How can a small helical protein cover a patch of methionines and aromatic rings while also accommodating the charged side chains around it? That is the problem posed by this site on a redox-active protein (C_GCAxxG_C_C) from Fibrobacter. All structures and binding effects described here are computed, not measured.

Target sequence: MAEKISEISKKFHADKRGNCAMSVAYGYARATGKSEAEAVEAAEMFRAFGGGKAPNGACGALYAAKMMQPDHADAIEDFFKRGAQNFTKCAEIRPNKVIPCNRCVELAGEALDFLNQ

Starting binder, 94 residues: SRRLRRLRRRLIRLIREFQRRFPEVISPDLARIFRQLIRAARGNSVTLVRIAVNLLRESAEEIARTGNRAAERAYREVRRAARRFLRQLERENQ

Folding the sequences together gives this model.
């Protein structure tokens, strides 16, 4: 019984080990069987994309999820929108308190978990 | 394998040549991606190389916006070398 990407990502973020984008990359790597060291390296690749700094101002968690499976980026975004009132940008989500950052991380991880079914 | 080592050497060489020739078009983020890709390639990590390839794809528009056609062309060669290395690495890990 494998842990879900969403659960690992959410805990990483809740433990304050990194930003939203880092958390999703970490969770994806661990859930797919990579070592702690490799997962930390994957997270580091996304450090720059937290805090609304992902391309087009996208949510960093969403962006990281798309980069894990870019051939399914549209499906990941559609899934995320259903849980985020159709918003995808950090500048829309955070000021309007659509969902908290930890939930953005969980939601992006759930999109990836859904693709694994 | 001999082919994997050859593709890795070419990839690293092309990255370093790009950095030497076009330092002005390389953002801090792209510089980080290059370092991470070289490390991932040396460690034969399919996952990290794949992520780096995806991130290089995302940076292509930024390079194109510079208007530097030589840099754009050289960047495409780096991307091609990275994809070829990734494909071979995936084959050997199946």
């Amino acid at each position: 019984m494998a842990e879900k990407i969403s659960e690992i990502s959410k805990k990483f973020h809740a433990d304050k080990r990194g930003n939203c984008a880092m958390s999703v990359a970490y969770g994806y790597a661990r859930a797919t069987g990579k070592s702690e060291a490799e997962a930390v390296e994957a997270a580091e690749m996304f450090r720059a994309f937290g805090g609304g700094k992902a391309p087009n101002g996208a949510c960093g968690a969403l962006y990281a999820a798309k980069m894990m499976q870019p051939d399914h980026a549209d499906a990941i975004e559609d899934f995320f929108k259903r849980g985020a009132q159709n918003f995808t940008k950090c500048a829309e989500i955070r000021p309007n308190k659509v969902i908290p950052c930890n939930r953005c991380v969980e939601l992006a991880g759930e999109a990836l978990d859904f693709l694994n079914q | 394998s001999r082919r994997l080592r050859r593709l890795r050497r070419r990839l690293i060489r092309l990255i370093r040549e790009f950095q030497r020739r076009f330092p002005e078009v390389i953002s801090p983020d792209l510089a980080r991606i290059f370092r991470q890709l070289i490390r991932a390639a040396r460690g034969n990590s399919v996952t990290l190389v794949r992520i780096a390839v995806n991130l290089l794809r995302e940076s292509a528009e930024e390079i194109a916006r510079t208007g530097n056609r030589a840099a754009e062309r050289a960047y495409r060669e780096v991307r091609r070398a990275a994809r070829r290395f990734l494909r071979q690495l995936e084959r050997e890990n199946q």

The binder faces the site with its second and third helices. Every change is made to the binder, and each design is compared with the working design, the best one so far.

What do N54W and E58I do together? In helix 3, Asn54 hydrogen-bonds to the backbone of target Met67 and touches Pro70, while Glu58 rests against target Tyr63.

Result: Predicted affinity is far lower, and the start remains the working design. The variant cannot be placed reliably on the target, so no new contacts explain the loss or single out either change.

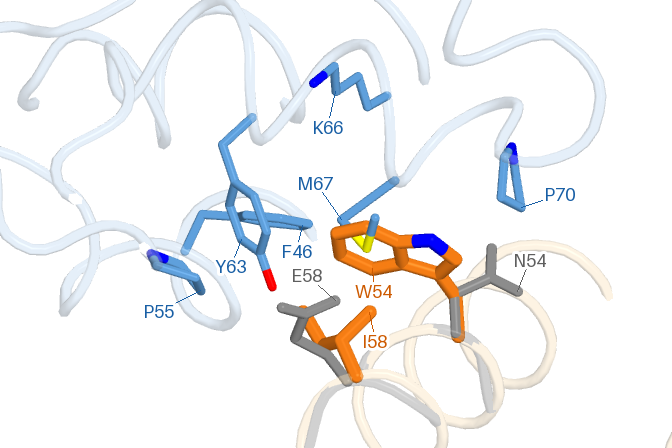
N54W and E58I laid onto the earlier pose near target Tyr63, Met67 and Pro70, with old side chains gray, new ones orange and target residues blue. The close-ups each come from a single predicted structure, whose polar contacts are dashed; the description keeps to bonds found in a majority of the models.

How does D29Q with A52G fare? Asp29, in helix 2, only grazes target Ala48 and Phe49, as Ala52, in helix 3, does target Met45.

Result: This design ranks higher, and both changes are kept. Gln29 lies against target Ala48 and hydrogen-bonds to its backbone, Gly52 stays marginal, and binder Leu48 now reaches target Met45. A neutral amide may suit this nonpolar edge better than a carboxylate, though neither change is tested alone.

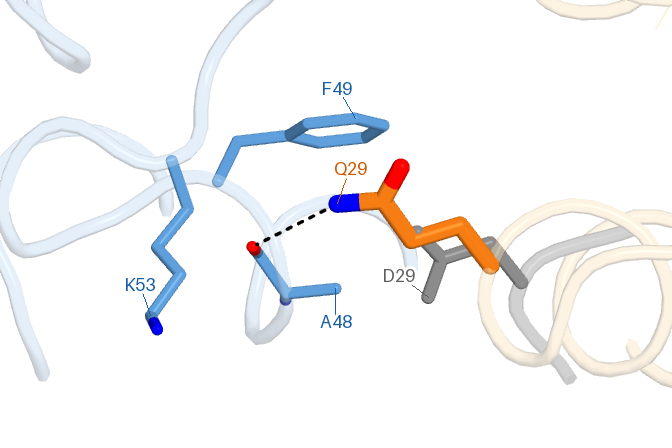
D29Q beside target Ala48, Phe49 and Lys53.

What follows from R39Y and T47Q? Arg39, in helix 2, brushes target Glu41, and Thr47, in helix 3, leans on target Lys34.

Result: The pair is predicted to be deleterious and is dropped. Gln47 keeps the Lys34 contact and hydrogen-bonds to the backbone of target Glu38. However, binder Ser45 and Leu48 lose Glu38, and binder Leu55 loses target Met45, which may outweigh the gain.

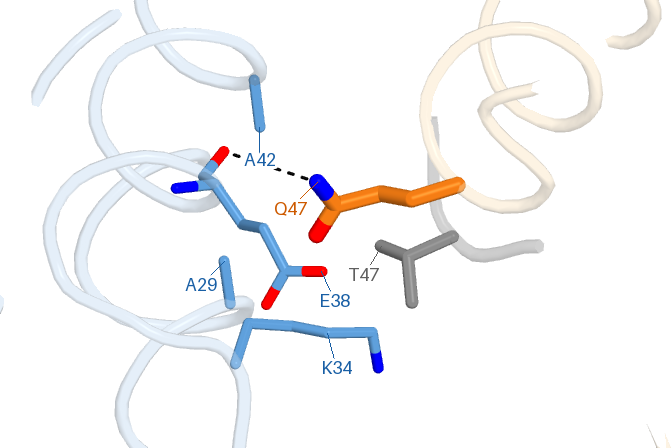
T47Q with target Lys34, Glu38 and Ala42.

What if R39Y is paired with R57L? Arg39 has only its slight contact with target Glu41, while Arg57, in helix 3, lies against target Pro70.

Result: The design ranks far lower and is set aside. No dependable bound structure emerges, leaving the cause open. Tyr39 is common to this design and the previous one, which casts suspicion on it without isolating it.

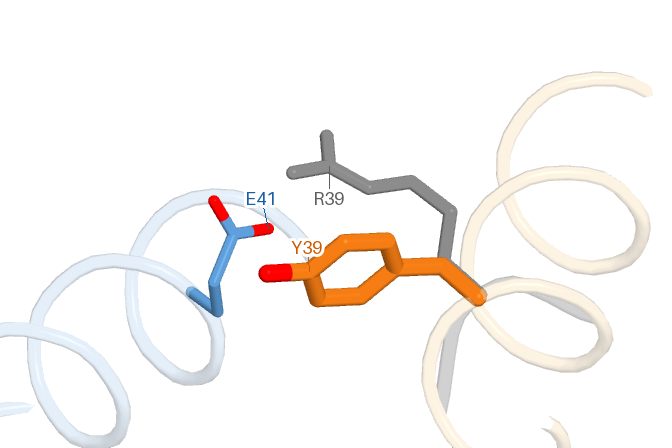
R39Y next to target Glu41.

What does R32Y do alone? Arg32, in helix 2, holds its positive charge close to that of target Arg47.

Result: Predicted affinity is far higher, and Tyr32 joins the working design. It packs against target Arg47 and Ala48 and hydrogen-bonds to both the backbone and side chain of Glu44. Binder Ile33 gains contact with target Phe49, although binder Gln29 and Ser45 lose their hydrogen bonds. The benefit probably comes from replacing charge repulsion with a ring that can lie along the target's arginine.

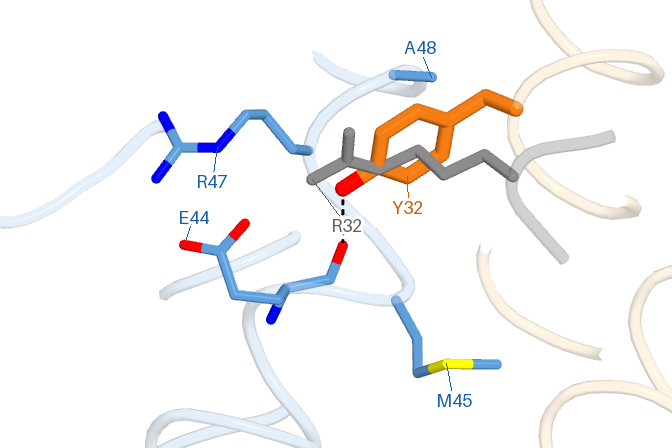
R32Y among target Glu44, Met45, Arg47 and Ala48.

How do Q29D and L55Y affect the design? Gln29 touches target Ala48, Phe49 and Lys53. Leu55, in helix 3, sits among target Met45, Phe46, Phe49, Tyr63 and Met67.

Result: Together they are predicted to be strongly deleterious, and neither is kept. The binder's placement becomes uncertain. Tyrosine may be too large and polar for this hydrophobic cluster, but the returning charge at position 29 could also contribute.

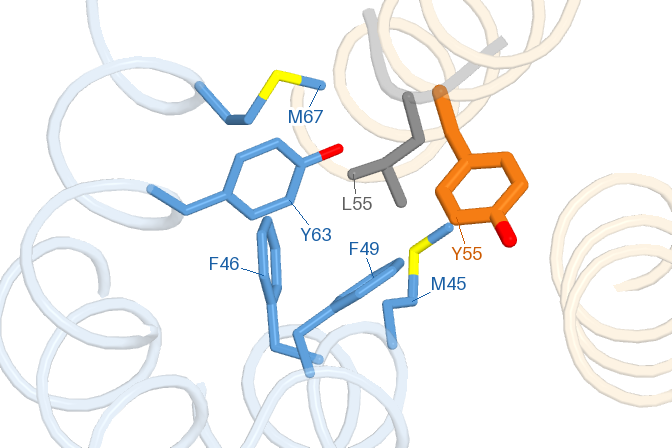
L55Y amid target Met45, Phe46, Phe49, Tyr63 and Met67.

What is the effect of L48M? Leu48, in helix 3, contacts target Glu41, Ala42 and Met45.

Result: The change is predicted to be neutral, so leucine stays. Met48 retains target Glu41 and Met45, while binder Thr47 takes over the contact with Ala42. Either nonpolar side chain seems able to cover this stretch of target helix.

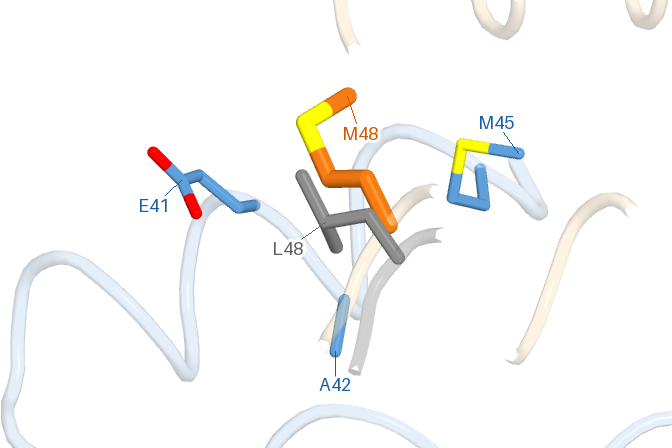
L48M facing target Glu41, Ala42 and Met45.

Where does a design with Q29R and N54L rank? Gln29 meets target Ala48, Phe49 and Lys53, and Asn54 bonds to the backbone of target Met67 beside Pro70.

Result: It ranks far lower and is discarded, with no trustworthy model of the complex. Arg29 might be repelled by target Lys53, and the branched Leu54 might fit poorly against the target backbone, but both ideas are conjecture.

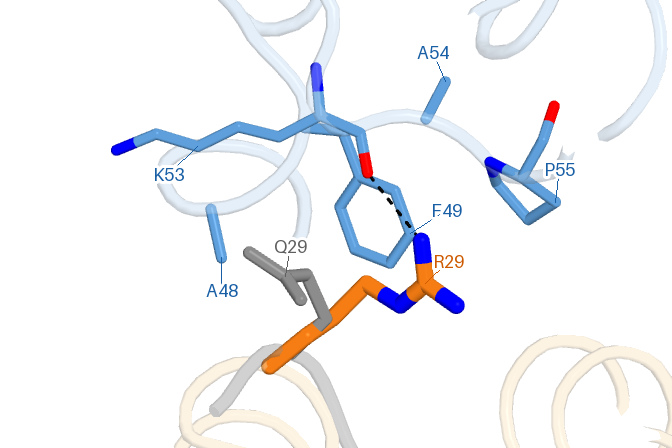
Q29R near target Ala48, Phe49 and Lys53.

What happens with N54R and L55F? Asn54 contacts the target's Met67 backbone and Pro70, and Leu55 occupies the neighboring cluster of methionines and aromatic rings.

Result: Predicted affinity is much lower, and the working design stands. Arg54 preserves the backbone hydrogen bond and Phe55 touches the same residues as leucine, yet binder Ile51 loses target Ala42 and binder Glu58 loses target Tyr63. Extra bulk at either position may shift helix 3.

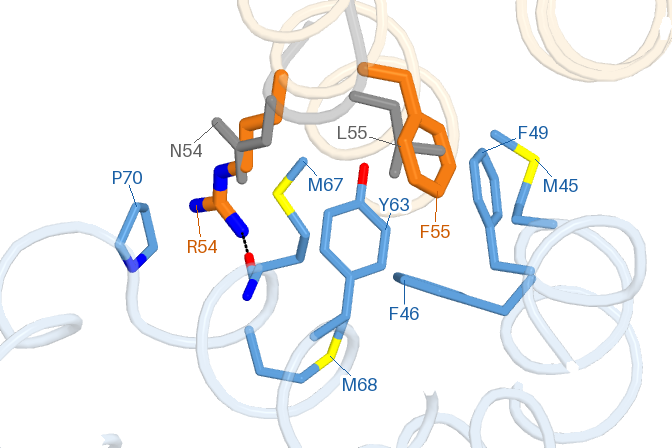
L55F and N54R with target Phe46, Phe49, Tyr63, Met67 and Pro70.

What comes of Q36I with L55N? Gln36, in helix 2, rests on target Met45, which Leu55 also touches along with target Phe46, Phe49, Tyr63 and Met67.

Result: This design ranks much lower and is not pursued. Ile36 still meets Met45. Asn55 hydrogen-bonds to target Tyr63 and keeps Phe49, but gives up Met45, Phe46 and Met67. A short polar side chain probably leaves the cluster poorly filled, although Ile36 may share the blame.

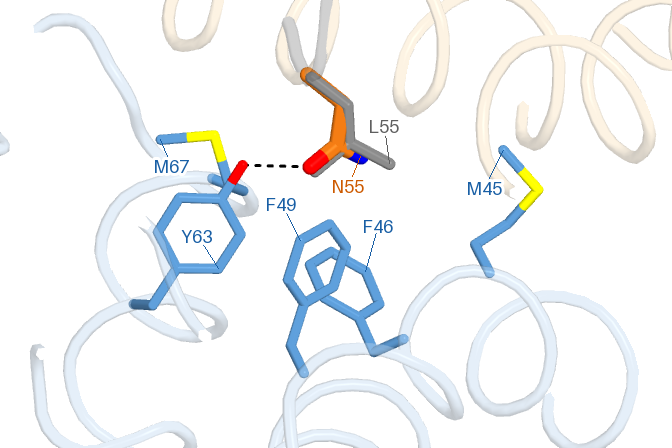
L55N surrounded by target Met45, Phe46, Phe49, Tyr63 and Met67.

How do I51M and R57Y compare with the working design? Ile51, in helix 3, nestles against target Ala42, Met45, Phe46 and Met68, whereas Arg57 now scarcely reaches target Pro70.

Result: Predicted affinity is about the same, and neither change is adopted. Met51 keeps all those partners except Met45, and Tyr57 makes no lasting contact. New hydrogen bonds from binder Ser45 and Thr47 to target Glu38 may offset the lost packing.

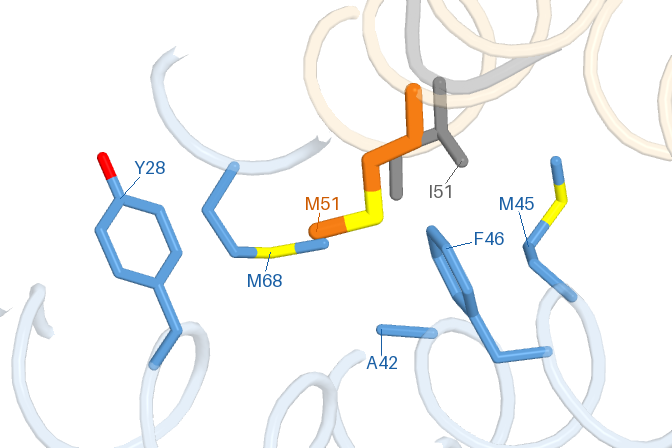
I51M near target Ala42, Met45, Phe46 and Met68.

What about R57K, which preserves the positive charge? Arg57 makes only glancing contact with target Pro70.

Result: The design ranks about level, and arginine remains. Lys57 has no persistent partner on the target, suggesting that this position contributes little to the interface.

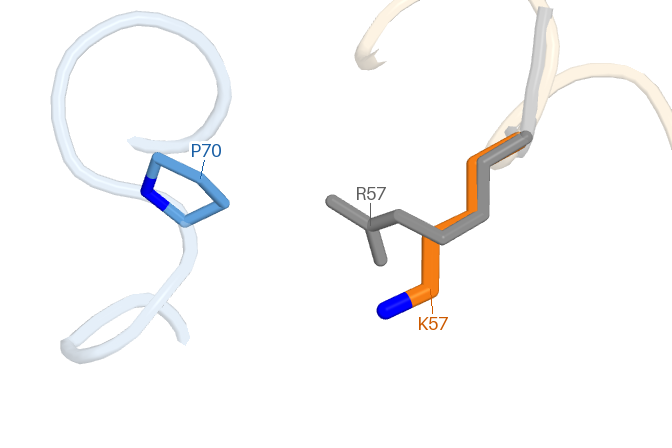
R57K beside target Pro70.

What does N54W do by itself? Asn54 hydrogen-bonds to the backbone of target Met67 and lies against Pro70.

Result: The change is predicted to be strongly deleterious and is rejected. Trp54 still touches Pro70 but lacks the hydrogen bond, and binder Leu55 loses target Met45. From this design alone, either the missing contacts or the large ring could be responsible.

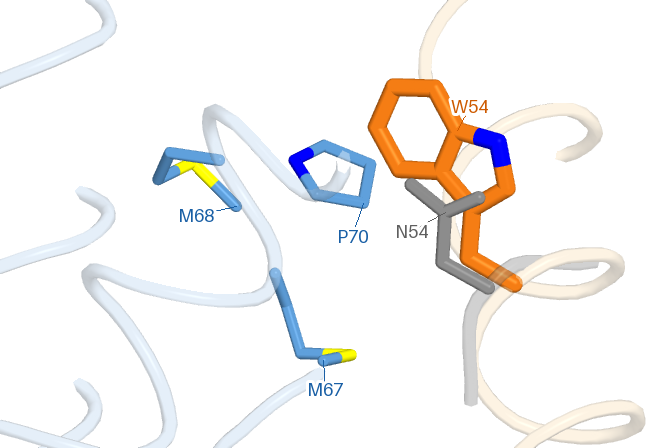
N54W alongside target Met67, Met68 and Pro70.

What do Y32F and R65V bring? Tyr32 hydrogen-bonds to target Glu44 and covers Arg47 and Ala48. Arg65, in helix 3, just skims target Asn56.

Result: The pair is predicted to be neutral and is not carried forward. Phe32 forms no hydrogen bonds but contacts target Met45, Arg47, Ala48 and Phe49, while Val65 has no stable contact. Unless the two changes cancel out, the ring at position 32 seems to matter more than its hydroxyl.

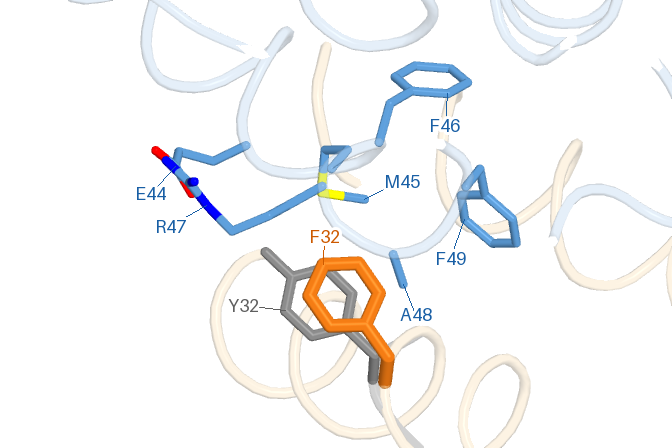
Y32F with target Glu44, Met45, Arg47, Ala48 and Phe49.

How does N54A fare? It removes the amide with which Asn54 bonds to the backbone of target Met67, next to Pro70.

Result: Predicted affinity is essentially unchanged, and asparagine is retained. Ala54 hardly reaches either residue, and binder Leu55 again loses target Met45. That contact and the hydrogen bond therefore look dispensable, making bulk the likelier problem with tryptophan.

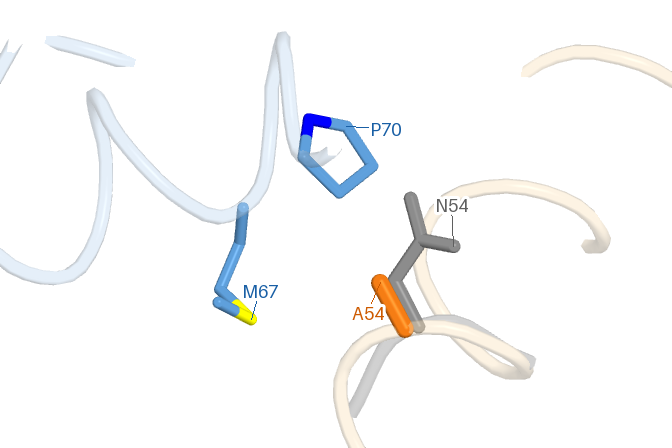
N54A opposite target Met67 and Pro70.

What happens when Y32R accompanies Q36K? Tyr32 engages target Glu44, Arg47 and Ala48, and Gln36 touches target Met45.

Result: The design ranks far lower, so both changes are dropped. This is despite salt bridges from Arg32 to target Glu44 and from Lys36 to target Glu41. Arg32 again sits near target Arg47, and binder Ile33 loses target Phe49. Repulsion and lost ring packing would fit the earlier result at position 32, though the part played by Lys36 is unknown.

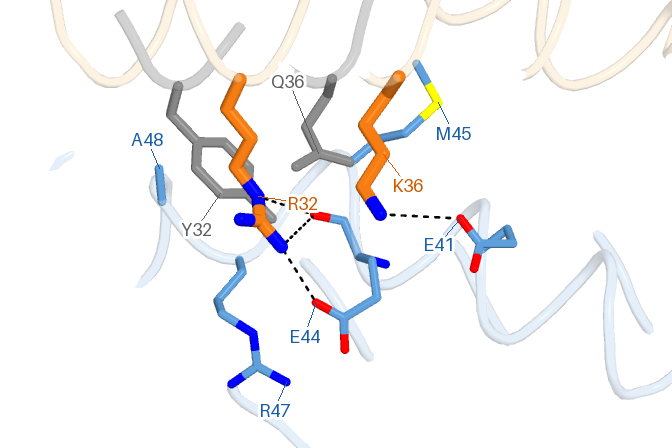
Y32R and Q36K near target Glu41, Glu44, Met45 and Arg47.

What is the effect of G43K with E58S? Gly43, in helix 2, has no regular contact with the target, and Glu58 lies against target Tyr63 and Met67.

Result: The pair is predicted to be beneficial, and both enter the working design. Lys43 forms a salt bridge with target Glu41. Ser58 keeps both neighbors and adds a hydrogen bond to Tyr63, while binder Thr47 gains target Lys34. Either new polar interaction, or both, could account for the improvement.

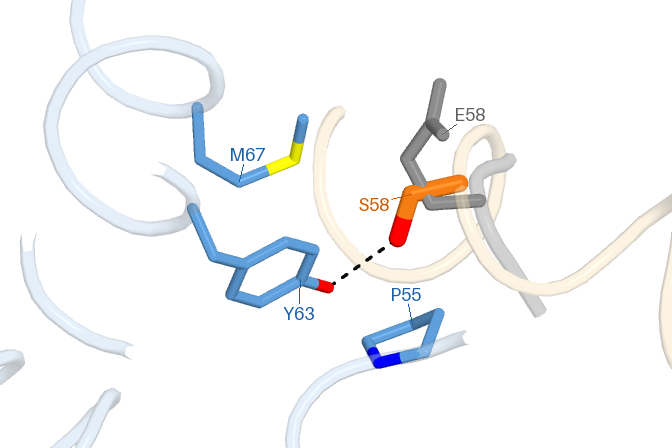
E58S beside target Pro55, Tyr63 and Met67.

What does Q36N, a shortening by one carbon, do? Gln36 rests against target Met45.

Result: The design ranks about the same, and glutamine stays. Asn36 still reaches Met45, so either amide appears long enough.

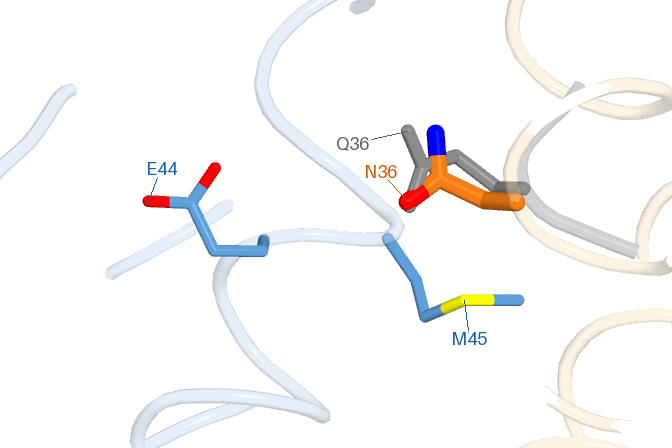
Q36N next to target Glu44 and Met45.

The best design overall carries D29Q, R32Y, G43K, A52G and E58S. It ranks far higher than the start, and its interface is predicted with confidence.

Final sequence: SRRLRRLRRRLIRLIREFQRRFPEVISPQLAYIFRQLIRAARKNSVTLVRIGVNLLRSSAEEIARTGNRAAERAYREVRRAARRFLRQLERENQ

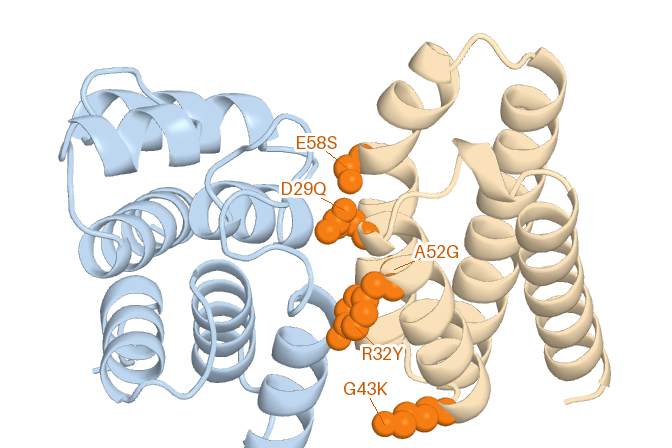
The whole final complex, with the target pale blue, the binder pale orange and side chains that differ from the start as orange spheres.

What does this target want from a binder? The predictions favor an aliphatic core on helix 3, with binder Leu48, Ile51 and Leu55 covering the target's methionines and aromatic rings. Methionine appears tolerated at 48 and 51. Leucine is the safest choice at 55, since designs with tyrosine, phenylalanine or asparagine there rank far lower, though each carries a second change.

On helix 2, the clearest preference is for an aromatic ring at 32 against target Arg47 and Ala48, supported by binder Ile33 on target Phe49. Around the rim, the favored design has neutral amides at 29 and 36, a lysine at 43 facing target Glu41 and a serine at 58 bonded to target Tyr63, although the gains at 29, 43 and 58 all come from paired changes.

The predictions argue against bulk at binder position 54, where asparagine or alanine serves, and against a positive charge beside target Arg47, even when it comes with new salt bridges.